Q: The target is DNA replication complex GINS protein PSF1, with the sequence: MSRQTKMFGEKAFDLLKELERSSQTIPAFDDDGVRQVLEEIKAIFEENVAQASSYNASGDRSLWPLLNFRHAALQRNKRCLLAYLYERCRRIKALRWEFGPIIPGDIKQALCEPEVTFFNNYSKSLAAYMCSAGYNQGLPIDLTNNLRPPKSLYIEVRCMEDYGKFELDDGEVIHLKKNSQHYLPRAQVESLVRQGILHHIA

The starting minibinder is: SRSAVDVIKEYHRAIENNESKEEILRLLDEGKRLKKEIEEKSPPGSPERELAAFFVRVLKDQTEFIIAYQEFQS

Structure prediction before any mutation:
């Protein structure tokens, strides 16, 4: 039993280790590895459903430690996979700032289809923001030409306490947890900075 | 009324059929309502309450994962 659970968690952790080894570039998306982790998650969930259903019929409490152990292993697997996907997304956003709206061909080959879509959607949102930011000046502004966002529009902040969910004007929801860092529009968060909930870093 | 096993079986079918996020959340809410009903009828520490709490925890955690992964795919 415990050997199976440990084996179920190894592939998801390996995805993260390979990603961390490639600190400068984004390695090729491991389609087969992600599929294997998803299959492991499904298999553990189904086994827990079946065992909990058996407990409901029999009342055998000796199964509780196994159910909880398998659930913890399942959650670890999920966290590792989501961490892999989210870190890749973070690096993809950095690619937009470094290379502009067009991905170099060799880097594009390393991305999966959802990641290419994510890049394009992120790039479109950024371009729309730059057009909106230039409206008061009468011209669109391309922030990536300067390789930095202008400070007067967005600020980097550190969250000083657990505030919870905060909704931006575009409907995006962010989670404000103690010590987390965010890049947020100044106008929308200025009151939180004044209250000391957020601390302006730059 | 419905048992915890009936809710989790329906939840499992909804996942297999790629049902909408709204349907998955509805089933999670139904599991939470069932847990409250069992808590009203059963003493603390009873097997029925422990099982209901475990089922709701499992459904909640799986729902959070499905939503997070679906957001990646969109």
């Amino acid at each position: 039993m415990s050997r199976q659970t440990k084996m179920f968690g190894e592939k998801a952790f390996d995805l993260l280790k390979e990603l961390e080894r490639s600190s400068q570039t984004i390695p090729a998306f491991d389609d087969d590895g992600v599929r294997q982790v998803l299959e492991e998650i499904k298999a553990i969930f189904e086994e827990n459903v079946a065992q909990a259903s058996s407990y409901n019929a029999s009342g055998d409490r000796s199964l509780w430690p196994l159910l909880n152990f398998r659930h913890a292993a399942l959650q670890r697997n999920k966290r590792c996979l989501l961490a892999y996907l989210y870190e890749r997304c973070r690096r993809i956003k950095a690619l937009r700032w470094e290379f502009g709206p067009i991905i170099p061909g060799d880097i594009k080959q390393a991305l999966c289809e959802p990641e290419v879509t994510f890049f394009n959607n992120y790039s479109k949102s950024l371009a729309a923001y730059m057009c909106s930011a230039g409206y008061n000046q009468g011209l669109p502004i391309d922030l990536t030409n300067n390789l930095r966002p202008p400070k007067s529009l967005y600020i980097e902040v550190r969250c000083m306490e657990d505030y919870g969910k905060f909704e931006l004007d575009d409907g995006e929801v962010i989670h404000l947890k103690k010590n987390s860092q965010h890049y947020l529009p100044r106008a929308q968060v200025e009151s939180l900075v004044r209250q000391g909930i957020l601390h302006h870093i730059a | 009324s419905r048992s915890a096993v009936d809710v989790i079986k329906e939840y499992h079918r909804a996942i297999e059929n790629n049902e909408s996020k709204e349907e998955i959340l509805r089933l999670l809410d139904e599991g939470k309502r069932l847990k409250k009903e069992i808590e009203e009828k059963s003493p603390p520490g009873s097997p029925e309450r422990e099982l209901a709490a475990f089922f709701v925890r499992v459904l909640k955690d799986q729902t959070e994962f499905i939503i997070a992964y679906q957001e990646f795919q969109s």

A: Every structure and effect on binding here is a computed prediction, plausible but unmeasured.

Q: What do the binder mutations E16A and E50L do?

A: They are predicted to be tolerated. A16, in helix 1, removes a negative charge near the target's E46. L50, in helix 3, still rests on the target's W64 but loses the salt bridge to its R61. The effects may cancel, or both may be small. The starting design remains the template, the best so far, on which each variant is built.

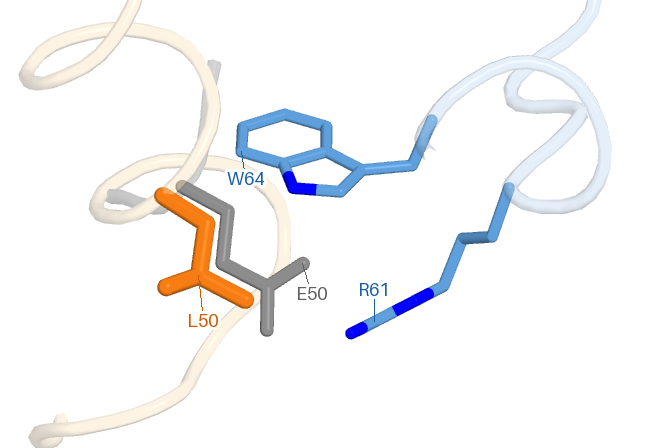
E50L beside the target's R61 and W64, with the old side chain gray, the new one orange and target residues blue. Throughout, dashed lines are the polar contacts of just the one model drawn; the text follows the consensus of the predictions, so the two can differ.

Q: And E50G with A68S?

A: This pair is also predicted to be tolerated, and the template stays. Glycine gives up the salt bridge and only grazes the target's W64, suggesting that E50 contributes little. Farther along helix 3, the small serine meets the target's L82 as alanine does.

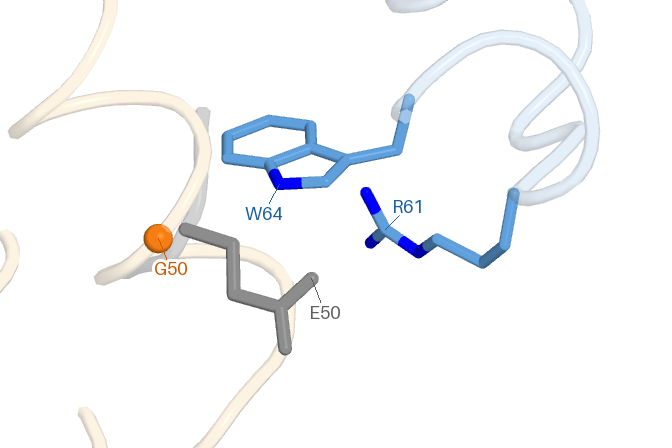
E50G with the target's R61 and W64.

Q: What about L51F and F54I in helix 3?

A: The predicted effect is neutral, so neither is kept. F51 adds the target's A52 to leucine's partners, Y55 and N56. The smaller I54 holds the target's W64 but loses L67, so a gain may offset a loss.

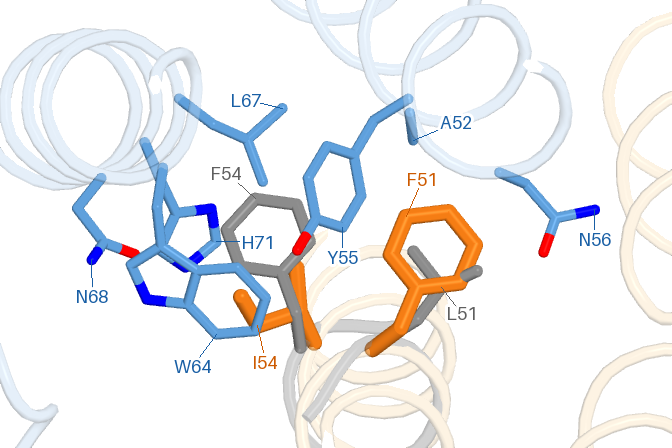
L51F and F54I among the target's A52, Y55, N56, W64 and L67.

Q: How does Y69N fare?

A: It is predicted to be damaging and is dropped. Y69, in helix 3, lies against the target's L38 and L85, and the variant has no reliable placement. A short, polar asparagine probably cannot cover those leucines.

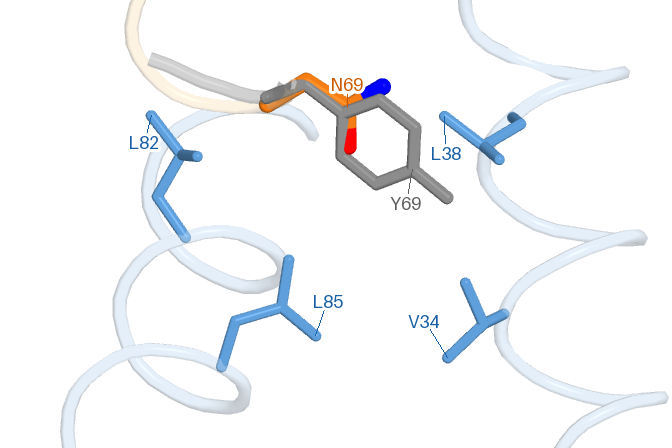
Y69N laid onto the earlier pose, near the target's L38 and L85.

Q: What happens with E50K and F72H?

A: They are predicted to be tolerated, but the binder sits differently and the template stays. K50 leaves the target's R61 and W64 for Y129 and S132, hydrogen-bonding to the latter's backbone. F72 lies among the target's F29, L85, C89, P114 and E115, whereas H72 has no lasting partner. This says little about how either suits the original site.

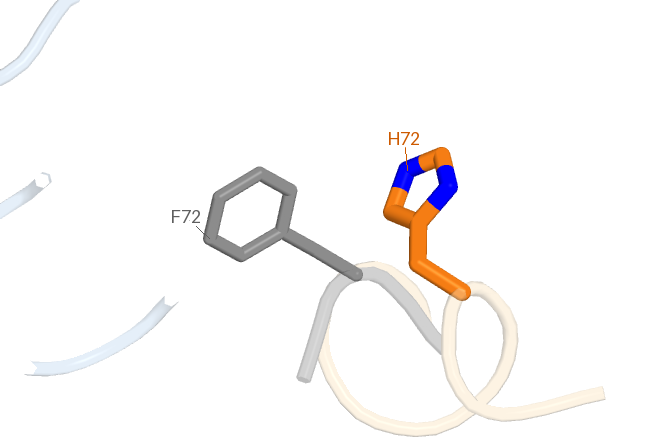
F72H with the old binder laid onto the new pose, where no target residue is near enough to draw.

Q: And Y11A with F55Y?

A: The prediction is damaging, with no dependable pose, so both are discarded. Alanine removes a helix 1 ring that covers the target's F45, while tyrosine adds a hydroxyl to a helix 3 ring beside the target's A52. Either could be responsible.

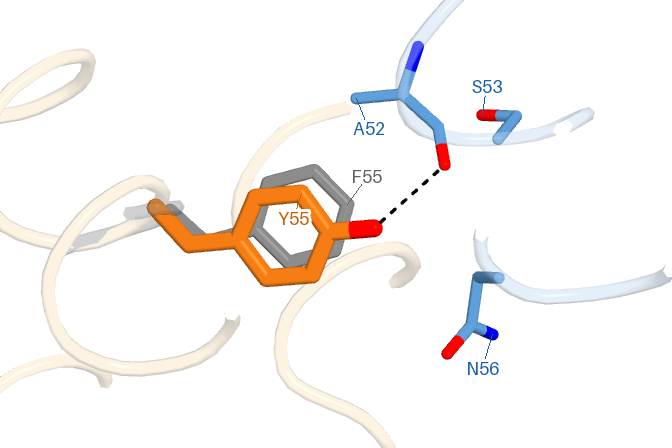
F55Y near the target's A52, S53 and N56.

Q: What do F54Y and V58L do?

A: They are predicted to be strongly advantageous, and this variant becomes the template. Y54 keeps the target's W64 and L67, adds packing on its A52 and H71, and hydrogen-bonds to its N48 and H71. Tyrosine seems suited to a spot mixing greasy and polar groups. L58 meets the target's F45 and H71 as valine does, perhaps more snugly. Elsewhere, binder P47 and E50 reach the target's Y55, while binder V5 loses its contacts. Neither mutation can take sole credit.

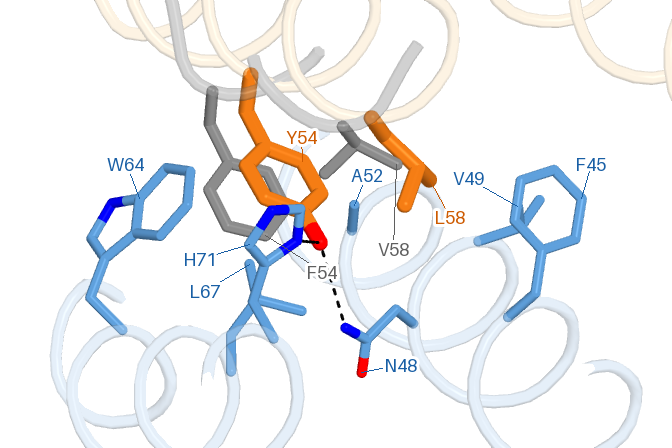
F54Y and V58L with the target's F45, N48, A52, W64, L67 and H71.

Q: What about E16I and E50N?

A: No real change is predicted, and the template stands. I16 escapes the like charge of the target's E46 but also loses its K42. N50 trades bonds to the target's Y55 and R61 for packing on W64. Both glutamates again look dispensable.

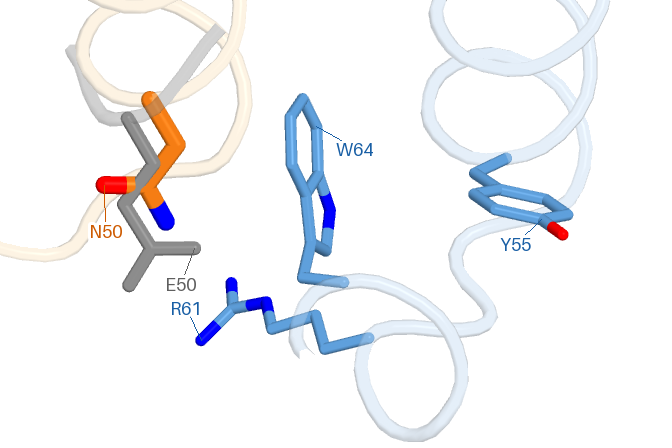
E50N near the target's Y55, R61 and W64.

Q: And A68V with F72L?

A: These are predicted to be tolerated, without displacing the template. V68 still touches the target's L82. L72 keeps the target's L85 and gains Y86, but loses C89, C112, P114 and E115. A smaller hydrophobic side chain apparently suffices, at least alongside V68.

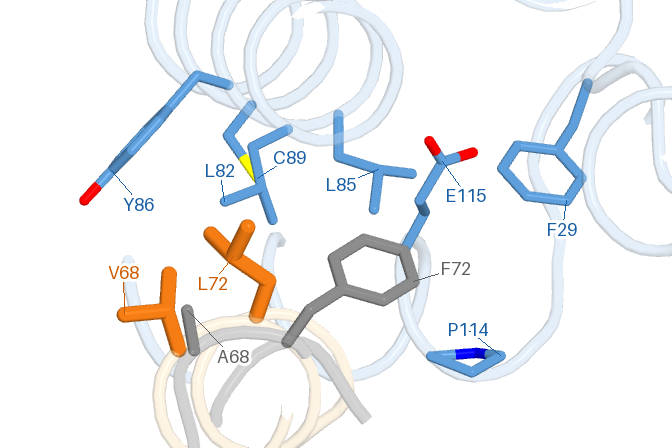
F72L and A68V near the target's L82, L85, Y86, C89, P114 and E115.

Q: How do I8Y and F72Y fare?

A: They are predicted to be severely damaging and are not kept. Y8, in helix 1, adds the target's F45 to isoleucine's contact with V49. Y72 hydrogen-bonds to the target's E115 but loses C112 and P114. Crowding at position 8 or a poorly accommodated hydroxyl at 72 is possible, though the contacts do not settle it.

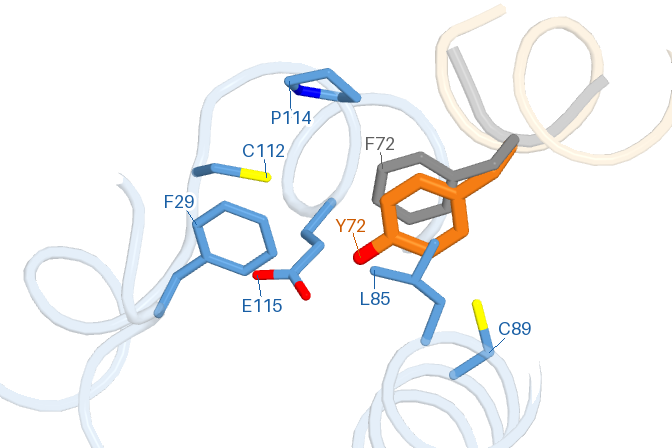
F72Y among the target's L85, C89, C112, P114 and E115.

Q: What does Q73L do?

A: It is predicted to be advantageous, giving a new template. Both side chains, at the end of helix 3, merely brush the target's P114, and binder H12 loses contact with the target's F45. The contacts do not explain the gain; leucine might stabilize the helix end.

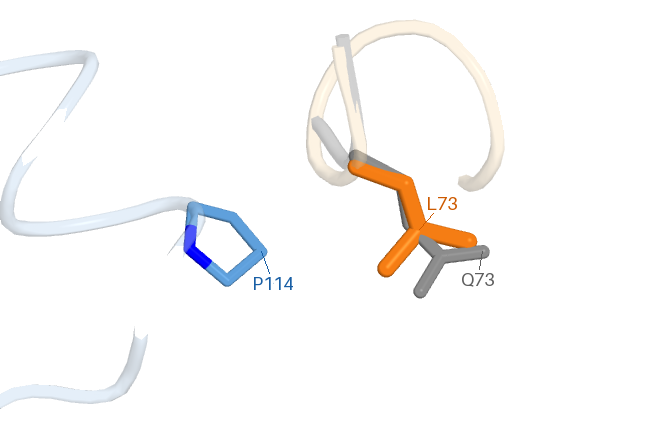
Q73L beside the target's P114.

Q: And L58I with L73A?

A: Here the prediction is strongly damaging, so the template stays. I58 still meets the target's F45 and H71, and A73 still skims its P114. However, binder Y54 loses its hydrogen bond to the target's N48, and binder P47 and L51 leave the target's Y55. Isoleucine's branch near the backbone may shift the helix, but losing L73 could also matter.

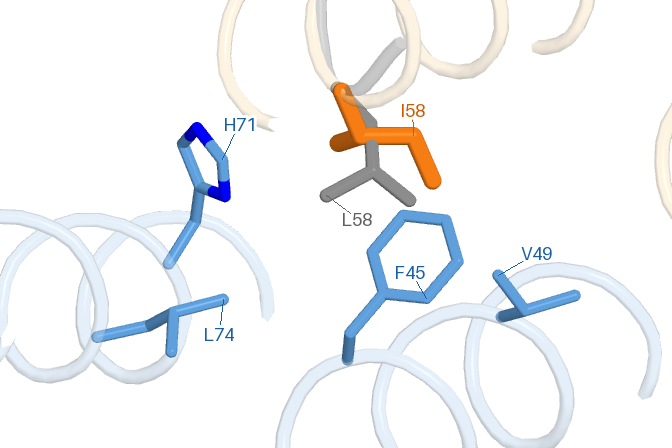
L58I with the target's F45, V49, H71 and L74.

Q: What about H12M and Q70R?

A: Together they are predicted to be advantageous and are carried into the template. M12 gives up histidine's hydrogen bond to the target's E46 but packs on both E46 and F45, plausibly because a flexible, nonpolar chain fits against that ring. Position 70 has no consistent target partner before or after, yet an indirect contribution cannot be excluded.

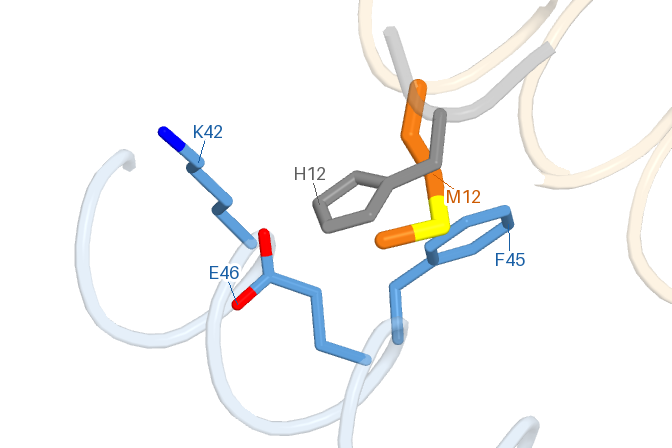
H12M near the target's K42, F45 and E46.

Q: What happens with L58W and F65L?

A: The pair is predicted to be heavily damaging, leaves no trustworthy pose and is dropped. Tryptophan may be too large against the target's F45 and H71. Leucine may underfill the space F65 occupies among the target's L38, I41, K78, L81 and L82. The two effects cannot be separated.

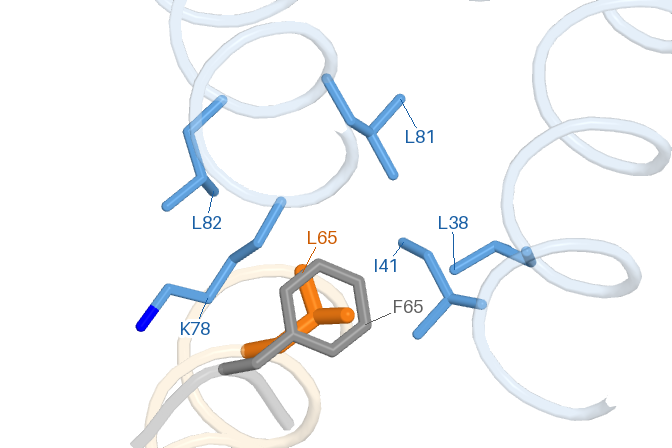
F65L amid the target's L38, I41, K78, L81 and L82.

Q: And F55Y alone?

A: It is predicted to be tolerated, leaving the template as it is. The ring stays on the target's V49 and A52, and a new hydrogen bond to V49's backbone brings no clear benefit. This points toward Y11A as the cause of the earlier pair's loss, although the template has since changed.

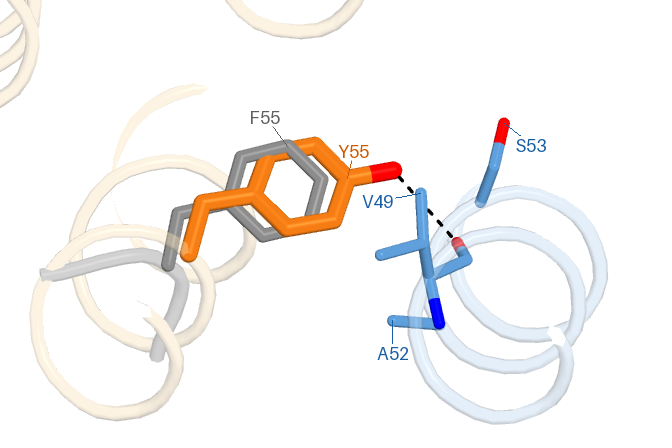
F55Y with the target's V49, A52 and S53.

Q: What do Y54F and L73Q do?

A: They are predicted to be damaging and are set aside. F54 keeps most of the packing but cannot hydrogen-bond to the target's N48 and H71, while Q73 only grazes its P114. The hydroxyl probably helps, but L73Q undoes an earlier gain and could explain the loss itself.

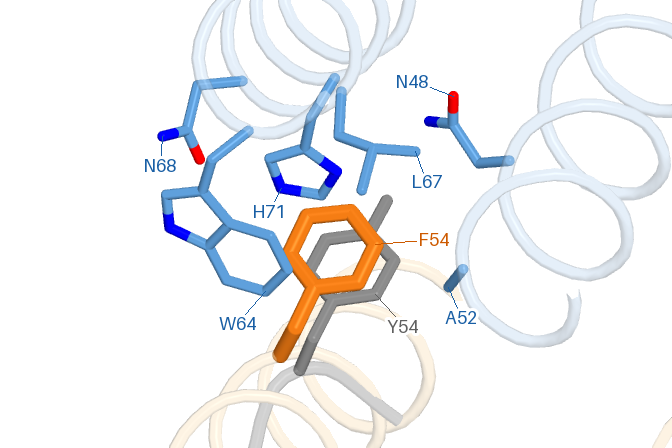
Y54F among the target's N48, A52, W64, L67 and H71.

Q: Which design is best overall?

A: The template carrying H12M, F54Y, V58L, Q70R and Q73L is predicted to bind far better than the start, with a confidently modelled interface. Its sequence is: SRSAVDVIKEYMRAIENNESKEEILRLLDEGKRLKKEIEEKSPPGSPERELAAYFVRLLKDQTEFIIAYREFLS

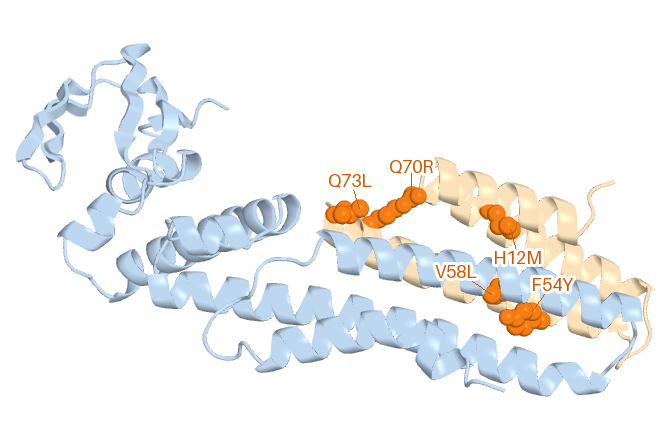
The final complex, with the target pale blue, the binder pale orange and side chains that differ from the start as orange spheres.

Q: What does this target want from a binder?

A: The predictions favor a largely hydrophobic face on helix 3, supported by helix 1. Binder Y54 pairs packing with hydrogen bonds to the target's N48 and H71, while L58, Y11 and M12 surround the target's F45. Large rings at binder positions 65 and 69 cover the patch around the target's L38, with phenylalanine or leucine at 72 and leucine at 73. Binder R57, D61 and Q62 hydrogen-bond to the target's N68, H71 and K78, respectively, but are never varied. Positions 16, 50 and 68 look permissive.

The predictions disfavor a small polar residue at 69. With less certainty, because the mutations come in pairs, they also disfavor shrinking 11 or 65, isoleucine or tryptophan at 58, and tyrosine at 8 or 72.